# Mutating a nanobody against Immunity protein 53

An arginine near the C-terminal end of Immunity protein 53 from Bradyrhizobium stood out in this largely helical site. Its long side chain offered both a positive charge and a nonpolar stem to the binder, a 121-residue nanobody. All structures and outcomes here were computed, with each effect inferred by comparing predicted interfaces, and none was measured.

Target sequence, possibly a single domain: MGYADADPPYKLQDVGDVLERLERWYAAQCNGDWEHTYGITIETLDNPGWNFKVELRDTYLSGRTFEEVAEPQSSDHRKFFHCRVKDDVFAGACPPDRLGEVISIFLRGAETRSAEQIEKLAR

Starting nanobody: QVQLVESGGRLVQTGGSLRLSCAASGDILKILYVGWFRQAPGKEREFVAAINWLTGTTYYADSVAGRFTISRDNAKNTVALQMNSLKPEDTAIYYCAADTMGSGDEIFPYWGQGTQVTVSS

Here is the predicted structure of the unmutated complex.
Amino acid sequence: MGYADADPPYKLQDVGDVLERLERWYAAQCNGDWEHTYGITIETLDNPGWNFKVELRDTYLSGRTFEEVAEPQSSDHRKFFHCRVKDDVFAGACPPDRLGEVISIFLRGAETRSAEQIEKLAR
Amino acid sequence: QVQLVESGGRLVQTGGSLRLSCAASGDILKILYVGWFRQAPGKEREFVAAINWLTGTTYYADSVAGRFTISRDNAKNTVALQMNSLKPEDTAIYYCAADTMGSGDEIFPYWGQGTQVTVSS
């Protein structure tokens, strides 16, 4: 099948389990050092909900600006959903049924370099 | 640990075409980008093209945009560089390089041994 000119998005390979993608990212950071100092935390919140944190220090993501995601604030004061990076920690919080969304936001940021890093290649 | 092997470099005439291939092995599930760089004698190594292994997004240096196409073969863990409308200034050793999700600050830490492309007038 001749797709060379318009490479398909790798959605078929990437539709897979968000958990498998997170496992792959975590395994990539395991170098005998990082995993003994830093890590990933997934815990429940009393709201109820989830807290998801990834320590980015000493990874290729350190110092990167992730777009802050916050929703919804206007109509459901009990519903919270936000992701941000602060002090080299990606942190997301969400209702009980949205953990996969938070992890996916992290992974989409982690599965690319920043535009600035790529643009520097031309130099 | 990622290993890269280039192939396809040879002598071609100005205006000709050539396809380079790069085979990746080892920790390939960690690959984030594969790219092509080139180095002409007495010059610094320069970026040619890159593809995000996961998303398929492509990037090109201005000097090759519109003439070169980078692509990935999903089934074979290979990346190709199709080079059309070749010019003498494209003469160089072409290197395949890989970036991984564990690479830290160095964006392309893994390199092949290179393949020579010579474009004659």

Numbering was sequential along each chain, with no antibody scheme applied. The arginine, target R113, initially formed a salt bridge with binder D99 and also met binder Y33, G104 and I107. Each candidate was made from, and compared with, the best design so far, called the template.

## Y33L/G56A/S103N

Binder Y33 in CDR1 had hydrogen-bonded to target T112 and the R113 backbone and packed against both residues and I118. Binder G56 in CDR2 had no stable contact, and S103 in CDR3 grazed target R113. The candidate's predicted hold on the target was firmer, and it became the template.

The pose shifted. Binder L33 packed on target R113, A56 remained out of contact, and N103 hydrogen-bonded to target N31 and the Q29 backbone. The longer reach of asparagine may have helped, but no mutation could be credited separately.

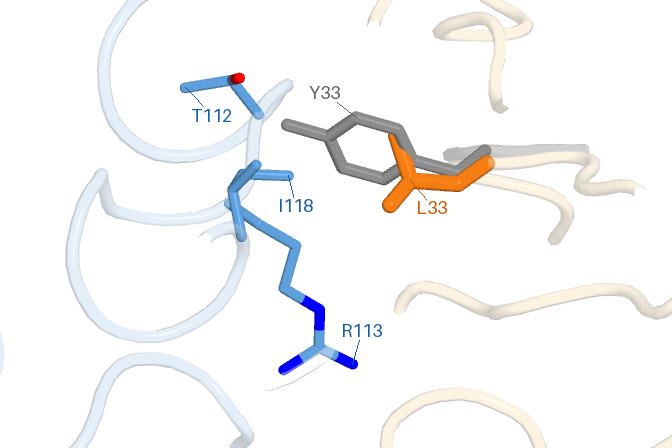
Y33L near target T112, R113 and I118, with the old side chain gray, the new one orange and target residues blue. These views use one predicted model apiece and draw its polar contacts as dashes; the text counts only contacts that most of the models share.

## T55F

Binder T55 in CDR2 had only brushed target E111. Predicted engagement of the target waned with T55F, and the template stayed.

The ring packed on target E111 and T112, but the pose moved and binder M101 lost target R24. In this setting, accommodating the ring apparently cost more than it returned.

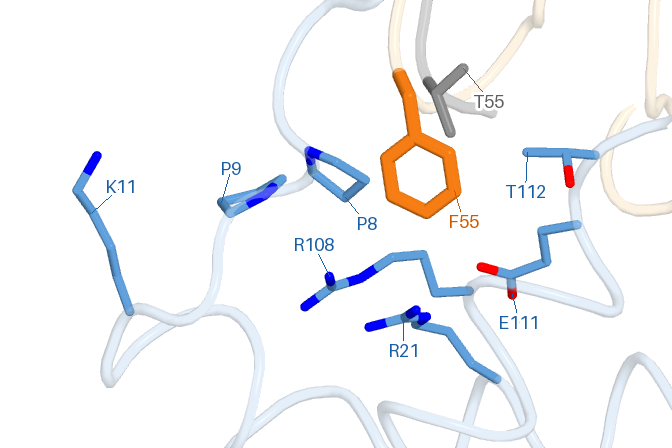
T55F with target R21, R108, E111 and T112.

## N52L

Binder N52 in CDR2 had hydrogen-bonded to the backbone of target E111. In the model, N52L looked like a better binder and was carried forward.

Leucine packed on target E111, S114 and A115, and the pose shifted again. In CDR1, binder I28 gained a backbone hydrogen bond to target R24 and binder L29 settled against target A27 and A28, while binder L32 left target E111 and T112. A nonpolar side chain probably suited this stretch of helix and let the loops reseat.

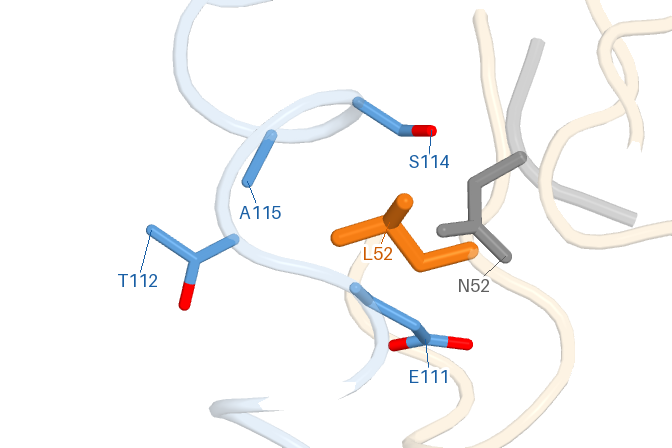
N52L beside target E111, T112, S114 and A115.

## K30V/I31V/L52G

In CDR1, binder K30 had hydrogen-bonded to the target A28 backbone, and the backbone of binder I31 to target R24. Binder L52 had covered target E111, S114 and A115. The computed binding outlook was likely negative, so the candidate was dropped.

Binder V30 barely reached target A28, V31 had no stable contact, and G52 merely skimmed target E111. Removing the leucine's packing surface was a plausible cause, although the CDR1 mutations may have contributed.

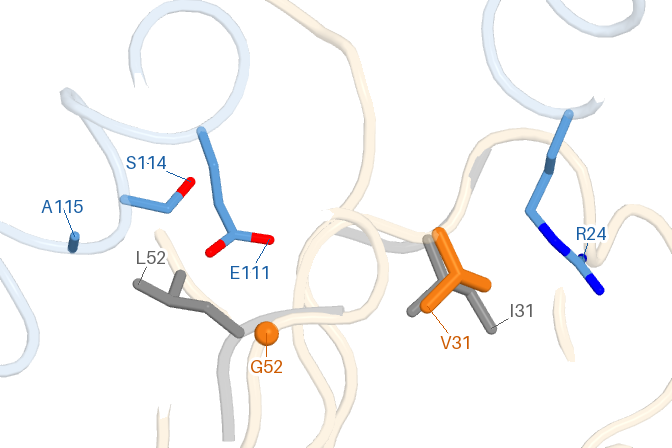
L52G and I31V with target R24, E111, S114 and A115.

## T55Q

Binder T55 now packed on target L107 and R108 and hydrogen-bonded to R21 and E111. Under T55Q, predicted binding was essentially unaffected, and threonine stayed.

Glutamine preserved the contacts with target R108 and E111 but not those with R21 and L107. One polar side chain seemed to serve about as well as the other.

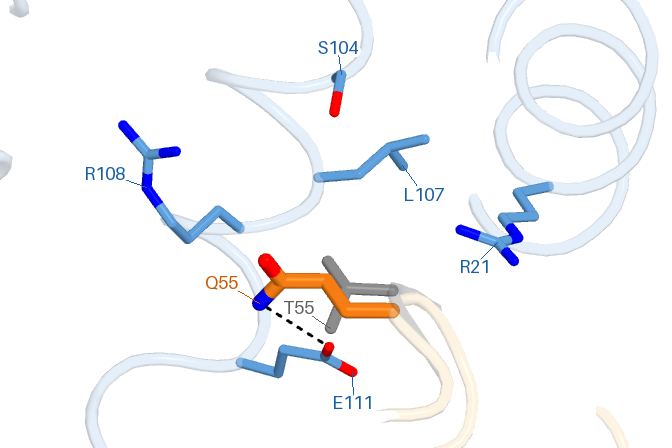
T55Q among target R21, S104, L107, R108 and E111.

## Y59F

Binder Y59 in CDR2 had rested on target I118 and E119. Computationally, the Y59F candidate bound comparably to the template and was not adopted.

Phenylalanine kept that packing and added target A115, suggesting that the tyrosine hydroxyl contributed little.

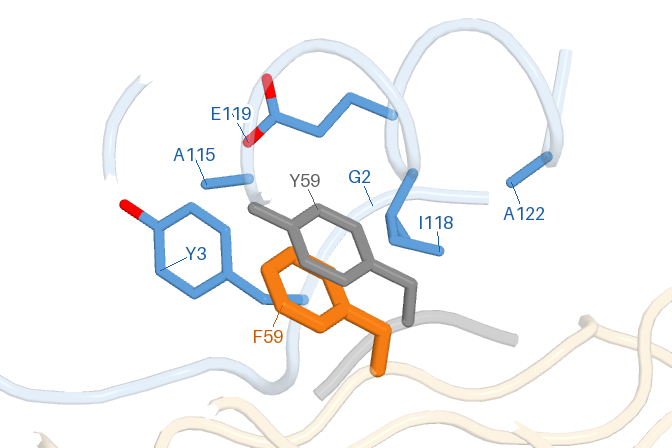
Y59F near target A115, I118, E119 and A122.

## Y59R/D99N/G104V

Binder Y59 had lain against target I118 and E119. In CDR3, D99 had lightly touched target S114 and Q117, and the G104 backbone had hydrogen-bonded to target R113. The modelled hold was neither firmer nor looser, leaving the template in place.

Binder R59 packed on target I118, E119 and A122 and formed a salt bridge with E119. Binder N99 lost contact, and V104 packed on target R113 in place of the hydrogen bond. Gains and losses may have cancelled.

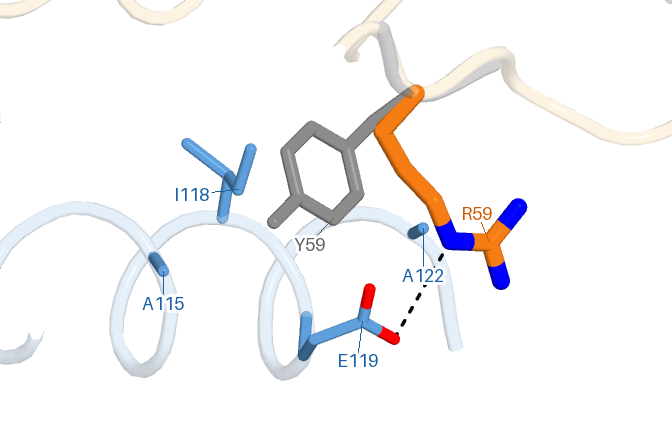
Y59R with target A115, I118, E119 and A122.

## T55F on the N52L template

Binder T55 still lay against target L107 and R108, with hydrogen bonds to R21 and E111. Predicted engagement intensified with T55F, and this candidate became the template.

The ring packed among target R21, S104, L107 and R108, although binder W53 and L54 lost backbone hydrogen bonds to target E111. Leucine and the stems of arginines can make a good seat for an aromatic ring. The same mutation had been unfavorable earlier, so the shift that accompanied N52L had probably brought this seat within reach.

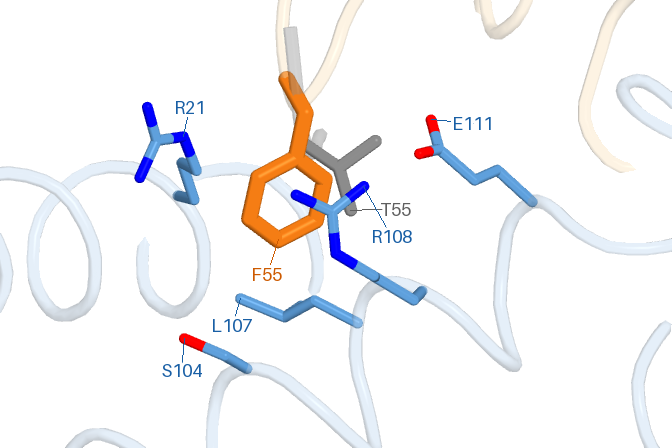
T55F among target R21, S104, L107, R108 and E111.

## D105N

Binder D105 in CDR3 had made only glancing contact with target R113. D105N looked like neither a better nor a worse binder in the prediction and was set aside.

Asparagine was equally peripheral, so the aspartate's charge had probably added little despite the nearby arginine.

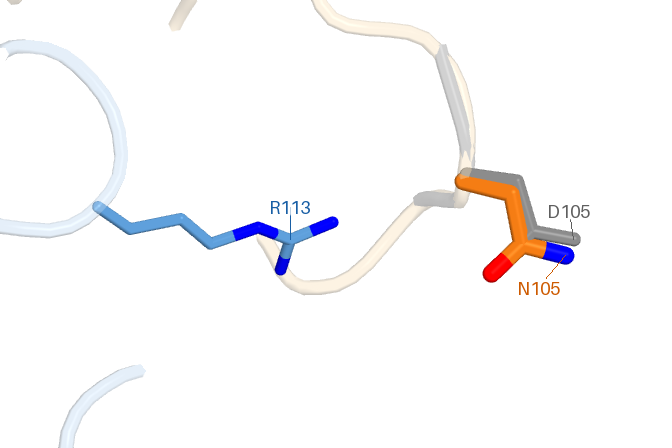
D105N beside target R113.

## F55Y

Binder F55 had nestled among target R21, S104, L107 and R108. The predicted outlook for F55Y was strongly negative, and phenylalanine was retained.

Tyrosine only brushed target R21, R108 and E111, and binder L52 lost target S114. Since polar threonine and glutamine had been tolerated here, polarity alone was an unlikely explanation. More probably, a hydroxyl at the tip of a rigid ring did not fit the seat.

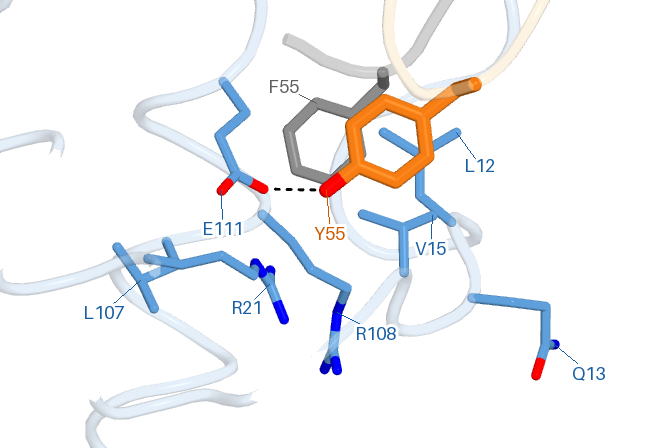
F55Y with target R21, L107, R108 and E111.

## I28F/I31P/G102Y

Binder I28 and I31 had made backbone hydrogen bonds to target R24, as had G102 in CDR3 to target R64 and R113. Under these mutations, modelled binding was worse, and none was kept.

The pose shifted. Binder F28 grazed target A27 and C30, P31 kept its bond, and Y102 packed on target Q29 and N31. Binder L29 lost its packing, while binder K30 approached the like charge of target R24. Disturbance of CDR1 was a possible cause.

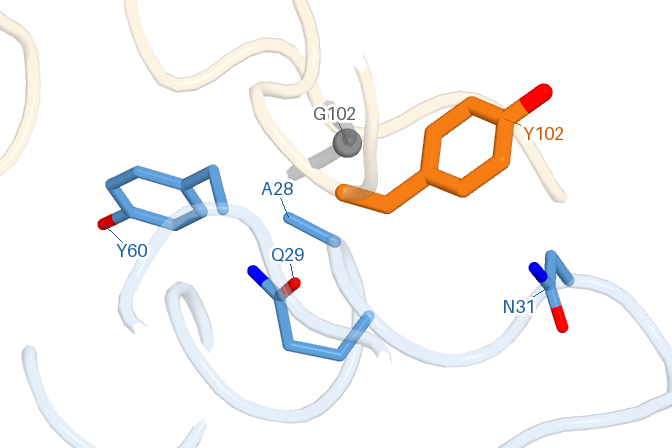
G102Y near target A28, Q29, N31 and Y60, with the old binder laid onto the new pose.

## L29Q

Binder L29 had packed on target R24, A27 and A28. Computationally, L29Q bound unfavorably compared with the template and was discarded.

Glutamine retained only target A28, and binder I28 and I31 lost their backbone bonds to target R24. The leucine had probably anchored CDR1 on a nonpolar patch that suited an amide poorly.

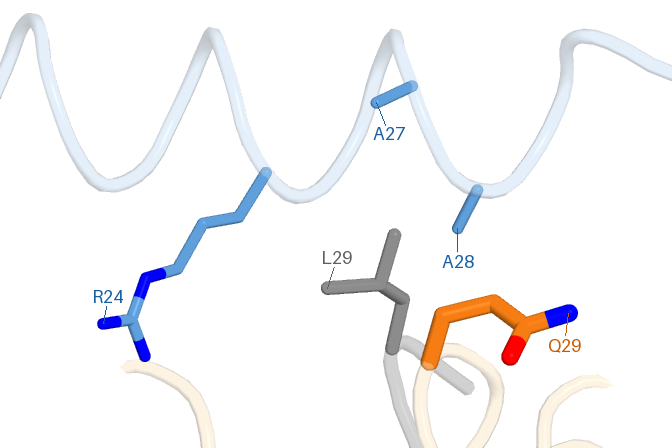
L29Q against target R24, A27 and A28.

## L33F/G102R/D105L

Binder L33 had packed on target S114 and I118, the G102 backbone had bonded to target R64 and R113, and D105 had skirted target R113. The predicted hold was much looser, so the template stood.

Binder F33 and L105 kept the old contacts, but R102 bonded only to target R64, and binder L29, I31 and W53 lost contacts with target R24. Crowding at position 33 or a new positive charge near the target's arginines could have been responsible, but neither was tested alone.

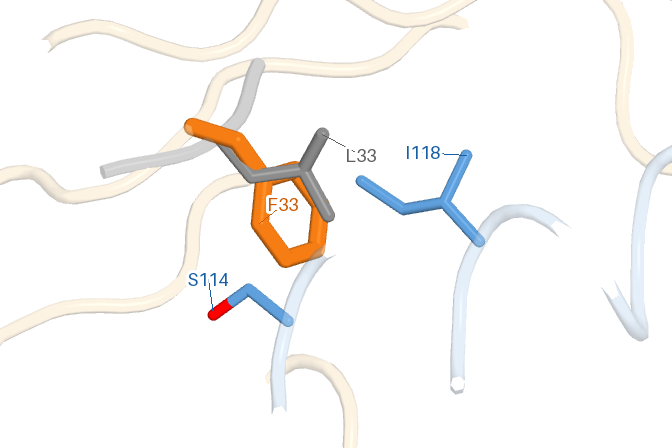
L33F beside target S114 and I118.

## D99S

Binder D99 had hydrogen-bonded to target S114. Modelled engagement waned with D99S, and aspartate stayed.

Serine made no stable contact, perhaps being too short, and binder L29 came off its patch. The local contacts did not explain that distant change.

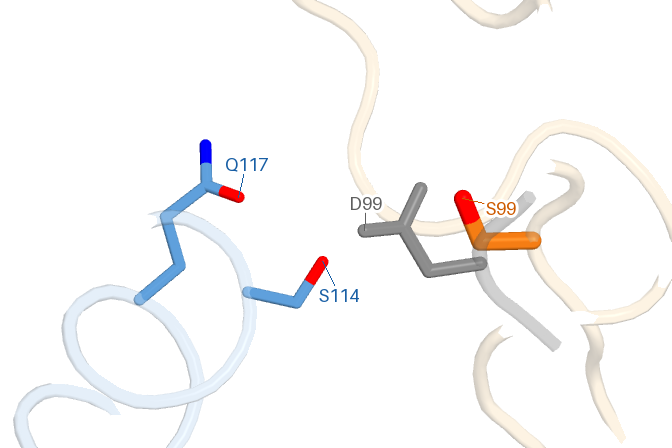
D99S near target S114 and Q117.

## L52Y

Binder L52 had sat against target E111, S114 and A115. L52Y looked like a far worse binder in the model and was rejected.

Tyrosine packed on target E111 and hydrogen-bonded to the R113 backbone, but left S114 and A115. Binder D99 regained its salt bridge with target R113, while CDR1 lost contacts with target R24 and A27. The ring was probably too bulky for the arrangement that leucine supported.

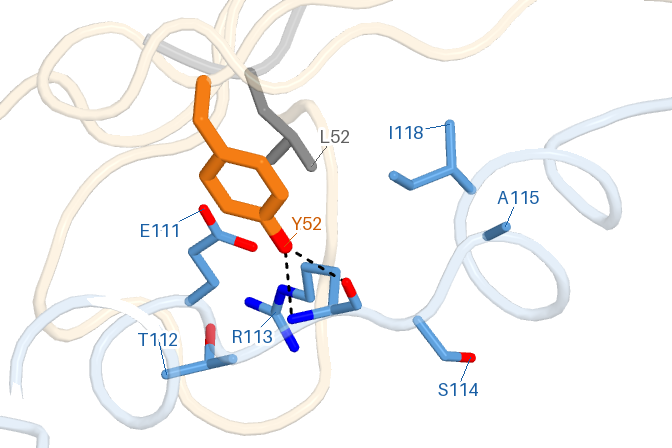
L52Y with target E111, R113, S114 and A115.

## K30R

Binder K30 had barely reached target A28 in this template. The computed outlook for K30R was likely neutral, and lysine remained.

Arginine hydrogen-bonded to the target A28 backbone, while binder G102 lost its bond to target R113. This charge-preserving exchange seemed to bring no net gain.

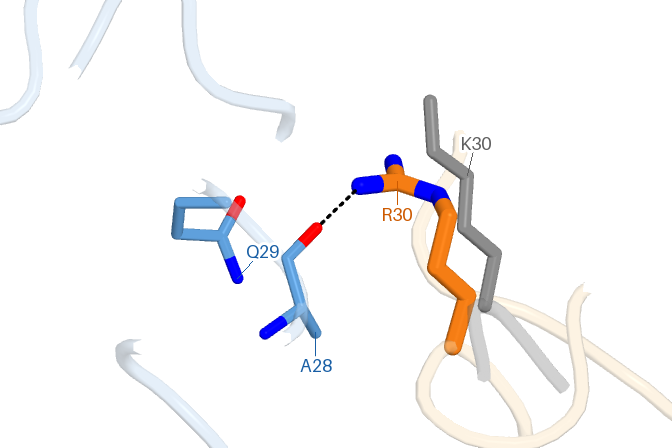
K30R near target A28 and Q29.

## L32R

Binder L32 in CDR1 had packed on target Y60. Under L32R, predicted binding was much worse, and leucine was kept.

Arginine hydrogen-bonded to target S114 instead, and binder L29 lost target R24, A27 and A28. Replacing nonpolar packing with a long, charged side chain probably unseated the loop.

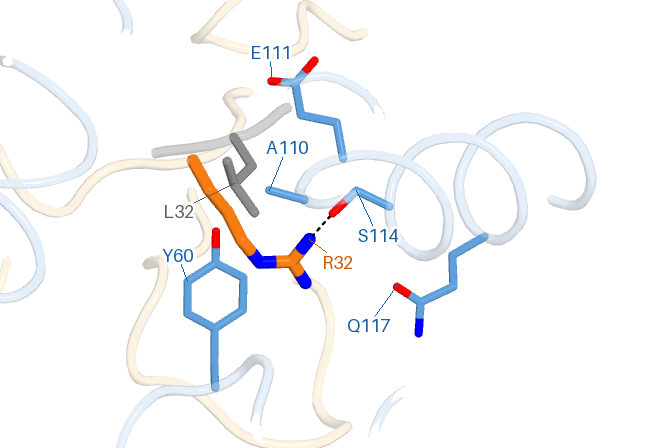
L32R with target Y60, E111, S114 and Q117.

## G102Y

Binder G102 had bonded to target R64 and R113 through its backbone. Computationally, G102Y alone bound comparably to the template, which was retained.

Tyrosine preserved those bonds, which needed no particular side chain. The earlier decline with I28F/I31P/G102Y therefore probably arose from the CDR1 mutations or from the combination.

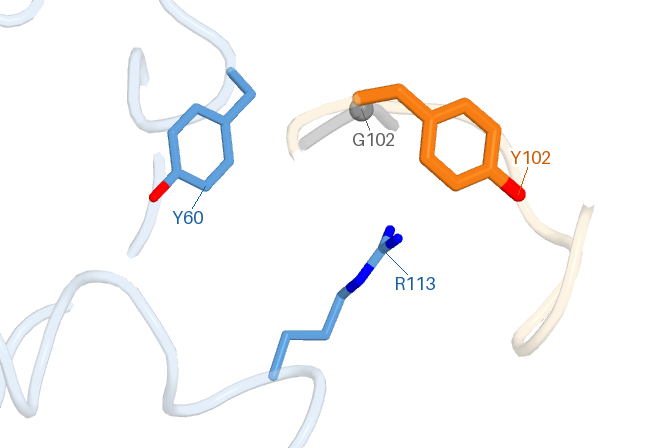
G102Y near target Y60 and R113.

## Y33L/N52L/T55F/G56A/S103N

The best design carried these five mutations. Its interface was modelled with confidence, and it was predicted to bind far better than the starting nanobody.

Final nanobody: QVQLVESGGRLVQTGGSLRLSCAASGDILKILLVGWFRQAPGKEREFVAAILWLFATTYYADSVAGRFTISRDNAKNTVALQMNSLKPEDTAIYYCAADTMGNGDEIFPYWGQGTQVTVSS

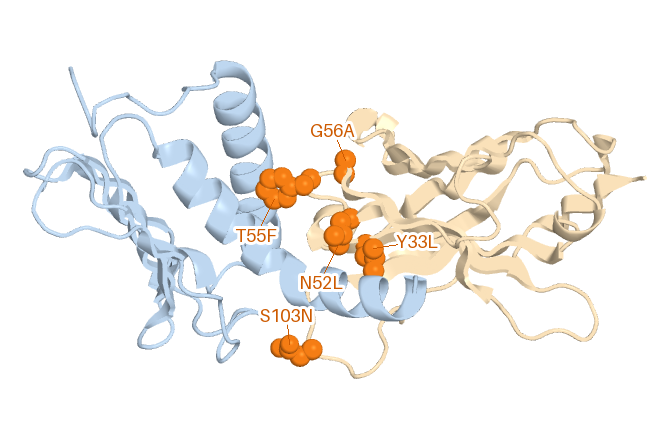
The final complex, with the target pale blue, the binder pale orange and side chains that differ from the start as orange spheres.

## What the predictions favored

The predictions favored well-fitted nonpolar side chains on the target's helices. In CDR2, this meant leucine at binder position 52 against target E111, S114 and A115 and, once that was present, phenylalanine at 55 among target R21, S104, L107 and R108. In CDR1, they favored leucine at 29 on target R24, A27 and A28, and at 32 on target Y60. Binder L33, F47, Y59 and F108 gathered around target I118, though these contacts were less directly tested.

Polar contacts completed the modelled interface. The CDR1 backbone bonded to target R24, binder residues 102 to 104 engaged target R64 and R113, and binder D99, preferred over serine, bonded to target S114. Binder positions 30, 59, 102 and 105 each tolerated a single mutation without predicted gain.

The predictions disfavored tyrosine at binder positions 52 and 55, glutamine at 29 and arginine at 32. A new hydrogen bond or salt bridge did not make up for lost packing in these models, and many weaker candidates shared one feature, the lifting of binder L29 from its patch on the target.